The starting design is a nanobody modelled against a bacterial DUF433 domain-containing protein, and it sits mainly on the target's helices.

Target sequence: MDHSTSKELMRRITHSPGKMAGRPTIRGLRFPVADVLELLASGMSTEHILIQHPLLEREDITAALFYAALVMKGKDY

Starting nanobody: DVQLVESGGGLVQPGGSLRLSCAYSGSISRLLFADWYRQAPGKERELVAGIEAFGFGGADSTNYADSVKGRFTISRDSAKNTVYLQMNSLKPEDTAVYYCNATTLSGGRISEYWGQGTQVTVSS

The predicted pose of the binder on its target:
Amino acid sequence: MDHSTSKELMRRITHSPGKMAGRPTIRGLRFPVADVLELLASGMSTEHILIQHPLLEREDITAALFYAALVMKGKDY
Amino acid sequence: DVQLVESGGGLVQPGGSLRLSCAYSGSISRLLFADWYRQAPGKERELVAGIEAFGFGGADSTNYADSVKGRFTISRDSAKNTVYLQMNSLKPEDTAVYYCNATTLSGGRISEYWGQGTQVTVSS
């Protein structure tokens, strides 16, 4: 994944002022990153998720995973 | 809040060198991307060089536009909160306003910041 692609993926992670308790969302949609992660955790394939949620794009699923990895890596334990 | 200030631009003859600096002020929790872009008159802004500072394995990853590979080097000094662009073997085609850009992660929030730009002119 090249630098330009990685940067565009992270631009898909948004914070809506005054809504969703400031939780990260997908491209300004009322769709939290956590919900994407929950769909994946329930065993749904990427293809299934995109069919069931037509507002999502394949890159959104990648962005959610990448964002979660970055957040978890930065924690002090 | 984060502010980016570029410096080191100027007028230089073809074949010469310049070193651009981008200093961050303010509190930065975690840098993800540090980049140099450039924009010549009448052209779109283009990525010149970038650093990916994700922390996976500790080492930064760097990348360059094909037009500058072998001539430009991006680096950073975390202790000084500064990113550099060393530009060697400059050509008239490198004439542009150069912008630094930073992407940060703080409290779960991804934020992007731009500098105001510094002019580089390569002319006889």
């Amino acid at each position: 994944m090249d630098h330009s692609t990685s940067k565009e993926l992270m631009r898909r992670i948004t914070h809506s002022p005054g809504k969703m308790a400031g939780r990260p969302t997908i491209r300004g949609l009322r769709f939290p990153v956590a919900d994407v992660l929950e769909l994946l955790a329930s065993g749904m394939s990427t293809e299934h998720i995109l069919i069931q949620h037509p507002l999502l794009e394949r890159e959104d699923i990648t962005a959610a995973l990448f964002y979660a990895a970055l957040v978890m890596k930065g924690k002090d334990y | 809040d984060v502010q980016l200030v570029e410096s080191g631009g100027g007028l230089v003859q073809p074949g010469g060198s310049l070193r651009l600096s981008c200093a961050y002020s303010g509190s930065i929790s975690r840098l993800l991307f540090a980049d140099w872009y450039r924009q010549a008159p009448g052209k779109e802004r283009e990525l010149v060089a970038g650093i990916e500072a994700f922390g996976f394995g500790g080492a930064d990853s760097t990348n360059y536009a094909d037009s500058v590979k072998g001539r430009f080097t991006i680096s950073r000094d975390s202790a000084k909160n500064t990113v550099y662009l060393q530009m060697n073997s400059l050509k008239p085609e490198d004439t542009a306003v150069y912008y630094c850009n930073a992407t940060t992660l703080s409290g779960g929030r991804i934020s992007e910041y731009w500098g105001q730009g510094t002019q580089v002119t390569v002319s006889s």

Residues are numbered sequentially along each chain, not by an antibody scheme. All structures here are computed, so every effect on binding is a prediction, not a measurement.

One side of the interface is polar. The binder's Asp35, Glu52 and Asn63 hydrogen-bond to the target's His3. The target's Lys7 takes hydrogen bonds from binder Tyr37 and Asn101 and forms salt bridges with binder Asp35 and Glu112, the latter also pairing with target Arg11. The other side is largely hydrophobic: the binder's Leu32, Phe54, Phe56 and Leu105 gather around the target's Leu70, while its Ile110 rests on target Met10 and Tyr67. Each step below makes one change to the binder and is compared with the best design so far.

The first step is L105W, in CDR3, and the predicted effect is strongly negative. The leucine lies against the target's Leu70 and Val71, whereas the tryptophan variant cannot be placed on the target with any confidence. The large, rigid indole may not fit here, though without a reliable structure that remains a guess.

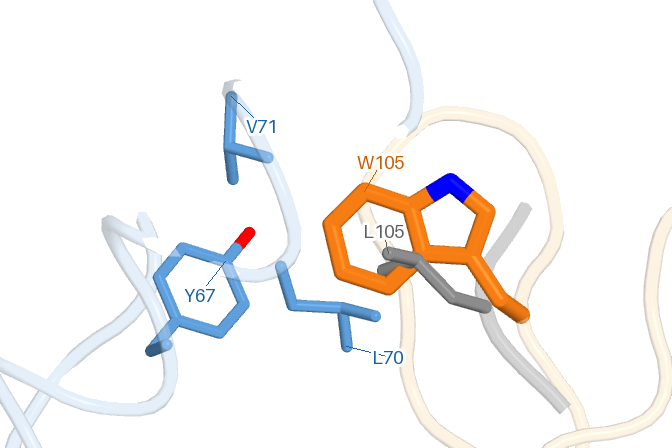
L105W near target Tyr67, Leu70 and Val71, with the old side chain gray, the new one orange and the target's residues blue. The close-ups each come from a single predicted structure, whose polar contacts are dashed; only those that persist from model to model count as bonds in the text.

G50N, in CDR2, leaves predicted affinity about where it was. The glycine only grazes the target's His3, and the asparagine finds no lasting partner. The binder's Asp35 stops packing on His3 and its Tyr37 loses the hydrogen bond to target Lys7, at no evident cost.

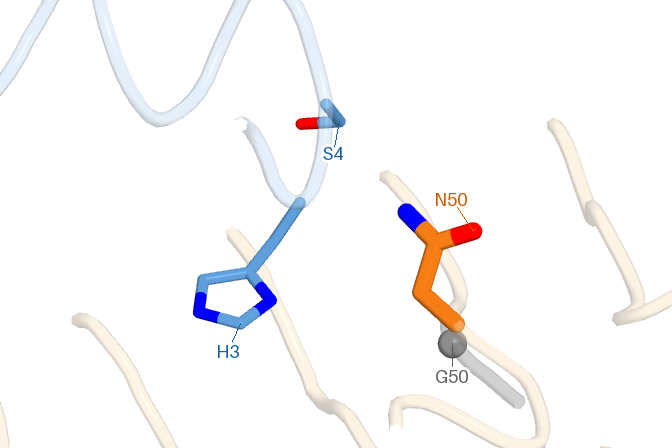
G50N with the target's His3 and Ser4.

Next door, I51V also comes out level in the prediction. Isoleucine and valine alike hardly reach the target's His3, so removing a methyl group alters little, although the binder's Asp35 again loses its packing on that histidine.

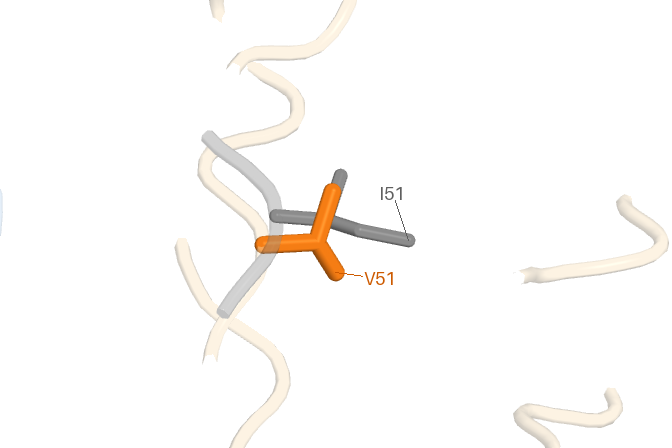
I51V, with no target residue close enough to be drawn.

G50R performs about as well in silico as the starting design. Unlike glycine, arginine reaches the target's Lys7 and packs against it, but this brings two positive charges together. Target His3 also loses its contacts with the binder's Phe33 and Asp35. The contacts do not explain why these apparent drawbacks cost so little.

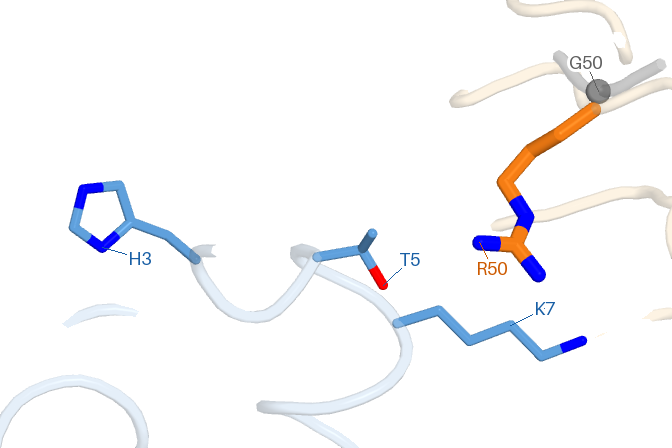
G50R with the target's His3, Thr5 and Lys7.

With D35E, in CDR1, the predicted effect is neutral. Glutamate is one methylene longer than aspartate but has the same carboxylate, and it preserves both the hydrogen bond to target His3 and the salt bridge to target Lys7. It adds packing on that lysine, while the binder's Tyr37 and Glu52 lose their hydrogen bonds to Lys7 and His3, respectively.

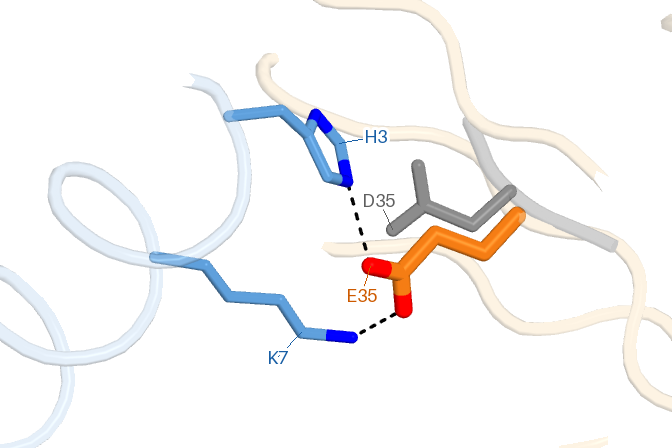
D35E with the target's His3 and Lys7.

E112L, in CDR3, is inferior by the score. The glutamate forms salt bridges with the target's Lys7 and Arg11; leucine forms neither and merely brushes Arg11. The likely lesson is that this positively charged stretch of helix wants an opposite charge, which a hydrocarbon side chain cannot supply.

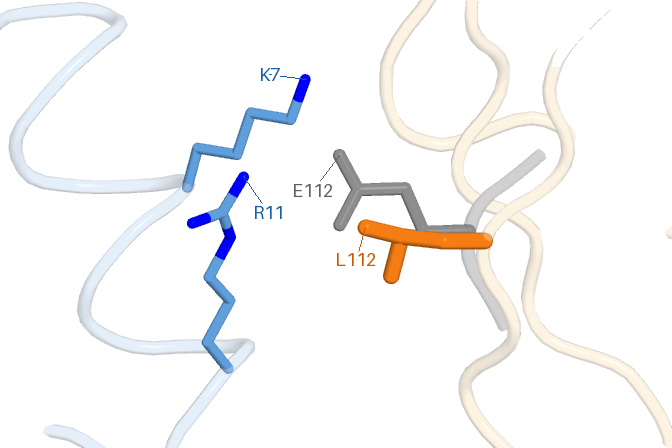
E112L with the target's Lys7 and Arg11.

D35M comes out behind in the prediction. Methionine packs on the target's His3 and Lys7 but gives up aspartate's hydrogen bond and salt bridge. The backbone of binder Ser61 gains a hydrogen bond to His3, while binder Phe33 and Glu52 lose their packing and hydrogen bond to it, respectively. Set beside the glutamate result, this suggests that filling the space is no substitute for a carboxylate.

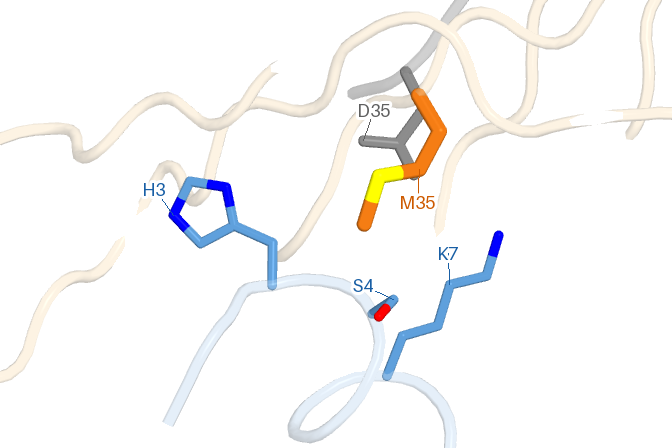
D35M with the target's His3, Ser4 and Lys7.

G55L, in CDR2, is roughly tied by the score. The glycine scarcely meets the target's Lys73, whereas leucine settles onto target Phe66 and Leu70. However, the binder's Phe54 comes off those same residues, and its Glu52 loses the hydrogen bond to target His3. One hydrophobic side chain seems simply to take over from another, which is why a new contact should always be weighed against what it displaces.

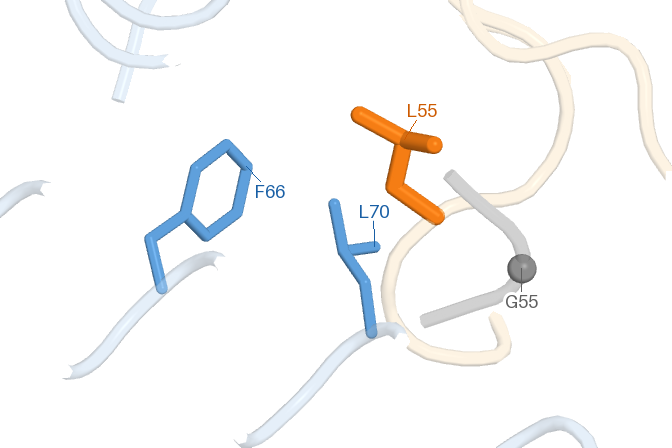
G55L with the target's Phe66 and Leu70, the old binder laid onto the new pose.

Predicted affinity holds steady with E52Q, also in CDR2. The neutral amide still packs on the target's His3, but it hydrogen-bonds to target Ser6 instead of the histidine. The binder's Asp35 loses its packing on His3, and its Phe56 no longer rests on target Lys73. Glu52 has no salt bridge to lose, which may be why its charge is dispensable.

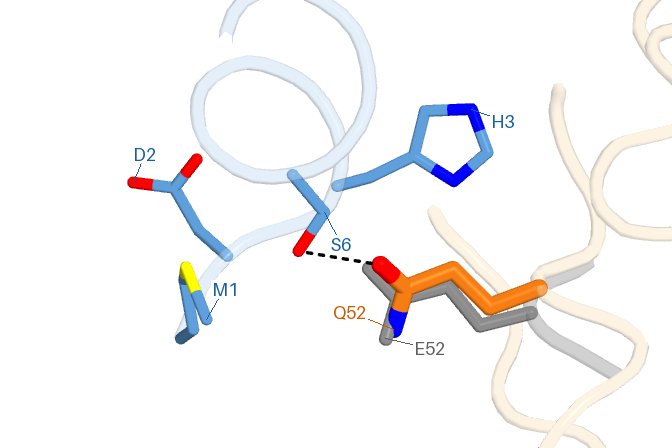
E52Q with the target's Met1, Asp2, His3 and Ser6.

R109N, in CDR3, makes no real difference in silico. Both arginine and asparagine lie against the target's His15, in a loop, so this contact appears to need neither a long side chain nor a positive charge.

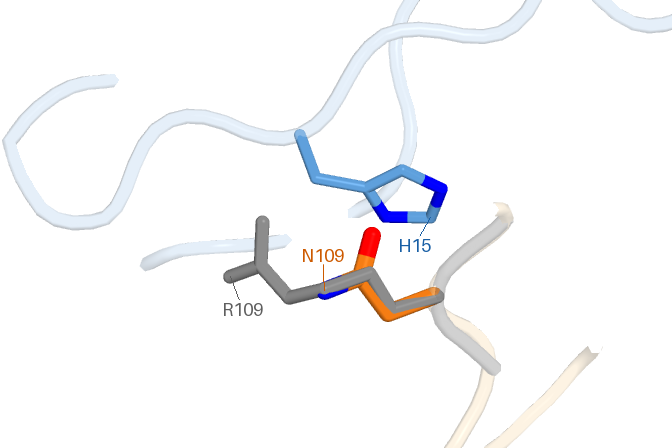
R109N with the target's His15.

At the neighboring position, I110V outperforms the starting design in silico. Isoleucine packs on the target's Met10 and Tyr67; valine keeps Tyr67 and meets target Ile13 in place of Met10. Both side chains are hydrophobic and branched at the beta carbon, so the shorter one plausibly just seats better on this nonpolar patch. The change is carried forward, making this the best design so far.

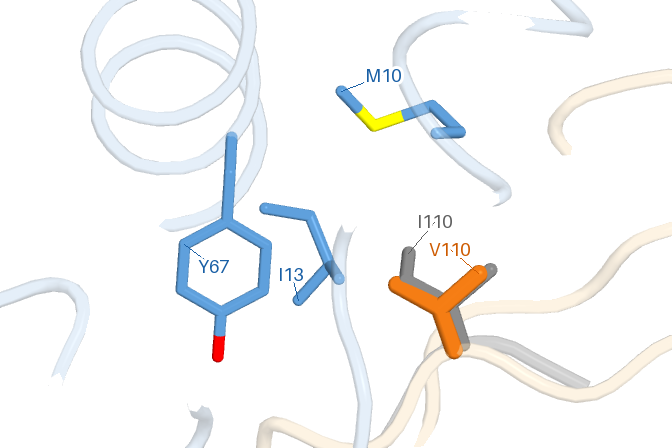
I110V with the target's Met10, Ile13 and Tyr67.

F54Y, made in CDR2 of the Val110 design, has a neutral predicted effect. Tyrosine covers the target's Phe66 and Leu70 as phenylalanine does, and its hydroxyl picks up no hydrogen bond to the target. Elsewhere the bond from binder Tyr37 to target Lys7 is lost. The ring seems to be the working part of either residue.

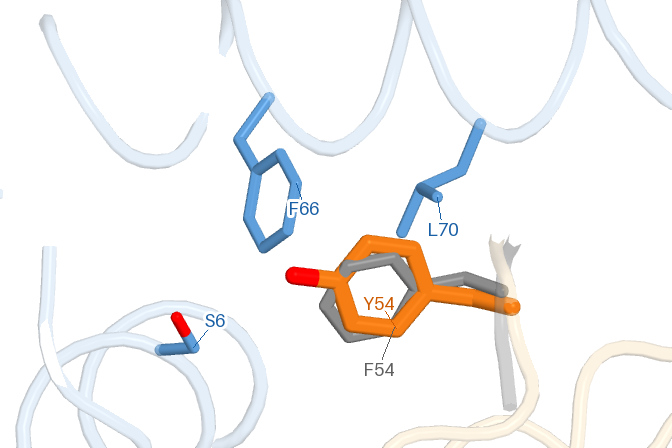
F54Y with the target's Ser6, Phe66 and Leu70.

With R30Y, in CDR1, predicted affinity falls. Arginine hydrogen-bonds to the backbone of target Leu70, and tyrosine trades this for packing on target Gly74, just past the helix. The backbone of binder Phe54 gains a hydrogen bond to target Lys73, but the binder's Leu105 slips off Leu70.

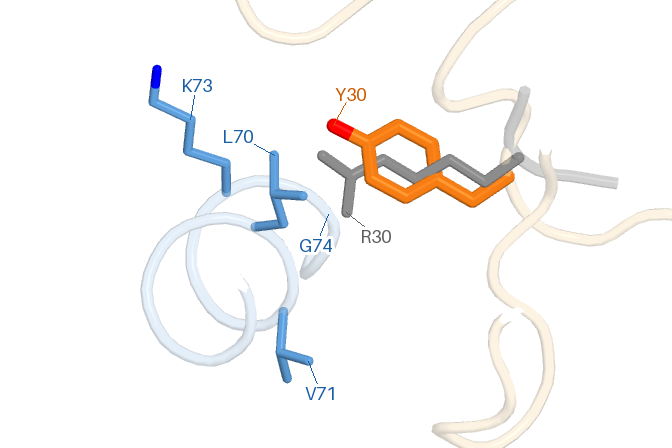
R30Y with the target's Leu70, Val71, Lys73 and Gly74.

R30F finishes even with the best design so far in the prediction. Phenylalanine also gives up arginine's hydrogen bond, so that loss alone cannot account for the tyrosine result, and the new bond from binder Phe54 to target Lys73 appears here too. The difference is that this ring packs on target Lys73 as well as Gly74, and binder Leu105 stays on target Leu70. Either could explain why it fares better than tyrosine. Arg30 is retained.

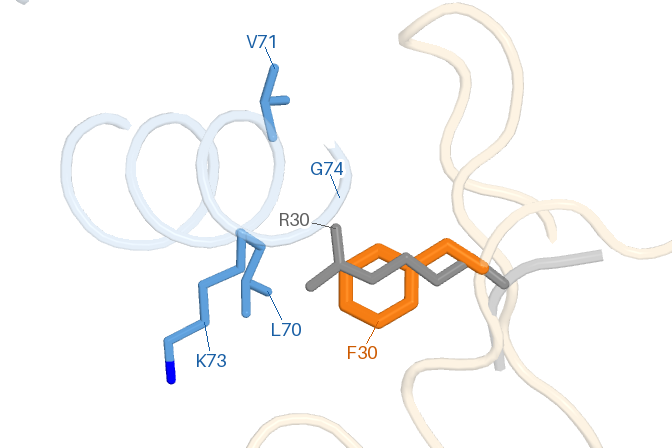
R30F with the target's Leu70, Val71, Lys73 and Gly74.

D35Y underperforms in silico. Tyrosine packs on the target's His3 and Lys7 and hydrogen-bonds to the His3 backbone, but it cannot replace aspartate's salt bridge to Lys7. The surroundings also rearrange: binder Phe33 moves from target His3 to Phe66, and binder Phe54 leaves target Phe66 and Leu70. New contacts from binder Arg30 to target Gly74 and from binder Glu52 to target Ser6 do not make up the difference. As with methionine, the missing charge is a likely cause, perhaps compounded by bulk.

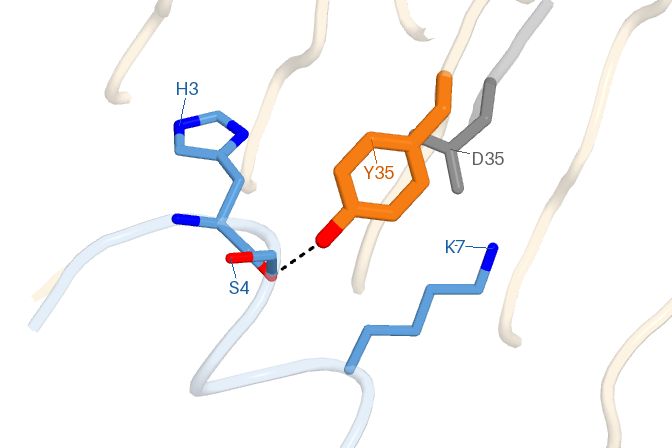
D35Y with the target's His3, Ser4 and Lys7.

For D35G, predicted affinity falls sharply. Glycine leaves no side chain to engage the target's His3 and Lys7, and no dependable binding arrangement emerges. The variants at this position now suggest an order: a carboxylate serves best, an uncharged side chain that still packs does less well, and an empty site does worst. Glycine's flexibility could also unsettle the binder itself.

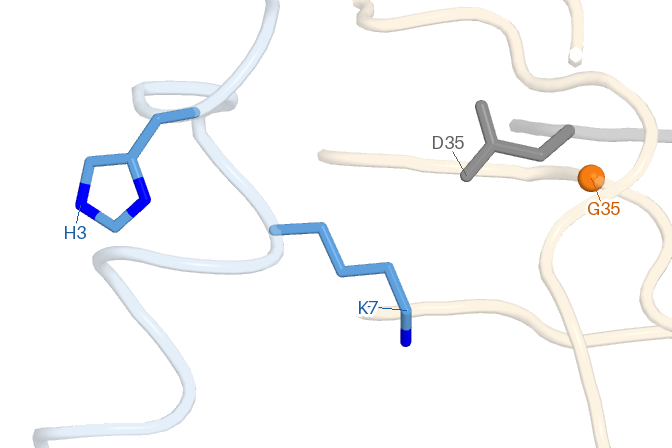
D35G with the target's His3 and Lys7.

T103I, in CDR3, comes out ahead in the prediction. Threonine only skims the target's Lys7, while isoleucine packs against it. A lysine has a hydrocarbon stalk beneath its charged tip, and that stalk can suit a nonpolar partner. The binder's Glu112 loses its salt bridge to Lys7, though it keeps the one to target Arg11, and binder Asp35 still pairs with the lysine. The added packing apparently outweighs the loss, and Ile103 joins Val110 in the best design so far.

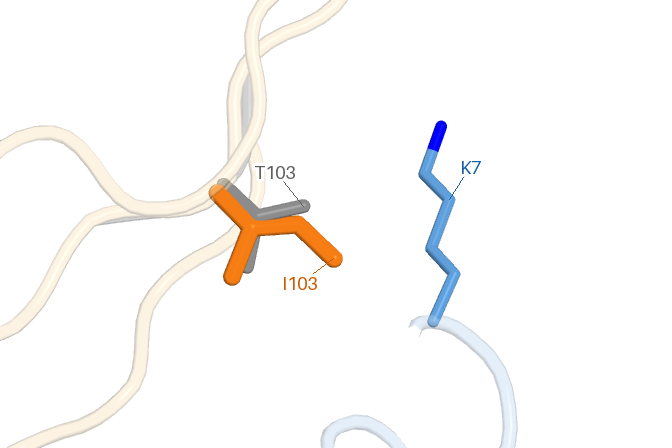
T103I with the target's Lys7.

G108D, also in CDR3, leaves the prediction essentially unchanged. The glycine's backbone hydrogen-bonds to the target's Tyr67, and the aspartate keeps that bond and adds another to target His15. Both come from the main chain, so the new carboxylate seems to contribute little, and the change is not adopted.

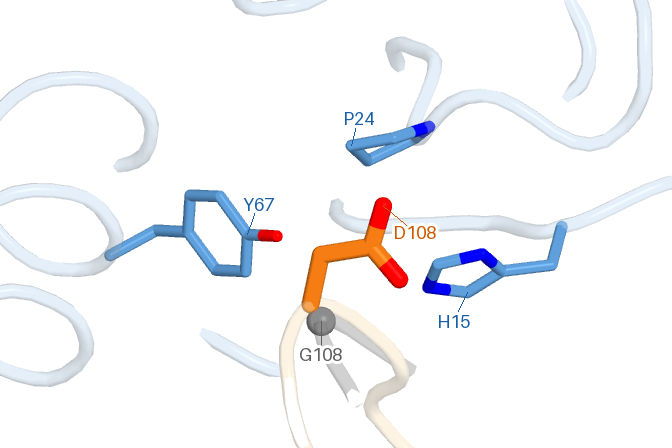
G108D with the target's His15, Pro24 and Tyr67.

The best design overall therefore carries I110V and T103I. It is far superior to the starting design by the score, although its modelled interface is only moderately confident.

Final nanobody: DVQLVESGGGLVQPGGSLRLSCAYSGSISRLLFADWYRQAPGKERELVAGIEAFGFGGADSTNYADSVKGRFTISRDSAKNTVYLQMNSLKPEDTAVYYCNAITLSGGRVSEYWGQGTQVTVSS

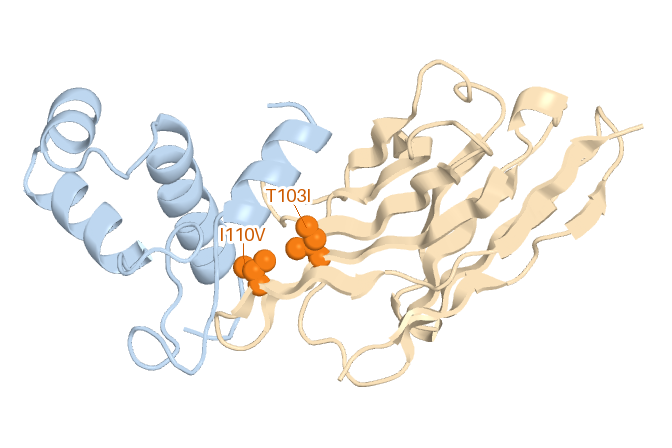
The whole final complex, with the target pale blue, the binder pale orange and the side chains that differ from the start as orange spheres.

For this target, the predictions favor a binder that meets the helix bearing His3, Lys7 and Arg11 with acidic side chains. Binder position 35 has the clearest requirement: aspartate or glutamate, bonding to target His3 and pairing with target Lys7. Glutamate at binder position 112 is preferred over leucine opposite target Arg11. Alongside these charges, modest branched hydrophobic residues do well, with isoleucine at binder position 103 against target Lys7 and valine at 110 on target Met10, Ile13 and Tyr67.

Around the target's Phe66, Leu70 and Val71, the predictions favor keeping the hydrophobic cover, with leucine at binder position 105, phenylalanine or tyrosine at 54, and arginine or phenylalanine nearby at 30. The binder's Leu32, Phe33 and Phe56 also pack on the target in the models, but their requirements are untested. Binder positions 50, 51, 52, 55, 108 and 109 tolerate the changes tried without any predicted gain. What the predictions advise against is removing the acid at 35 or 112, enlarging 105 to tryptophan, and placing tyrosine at 30.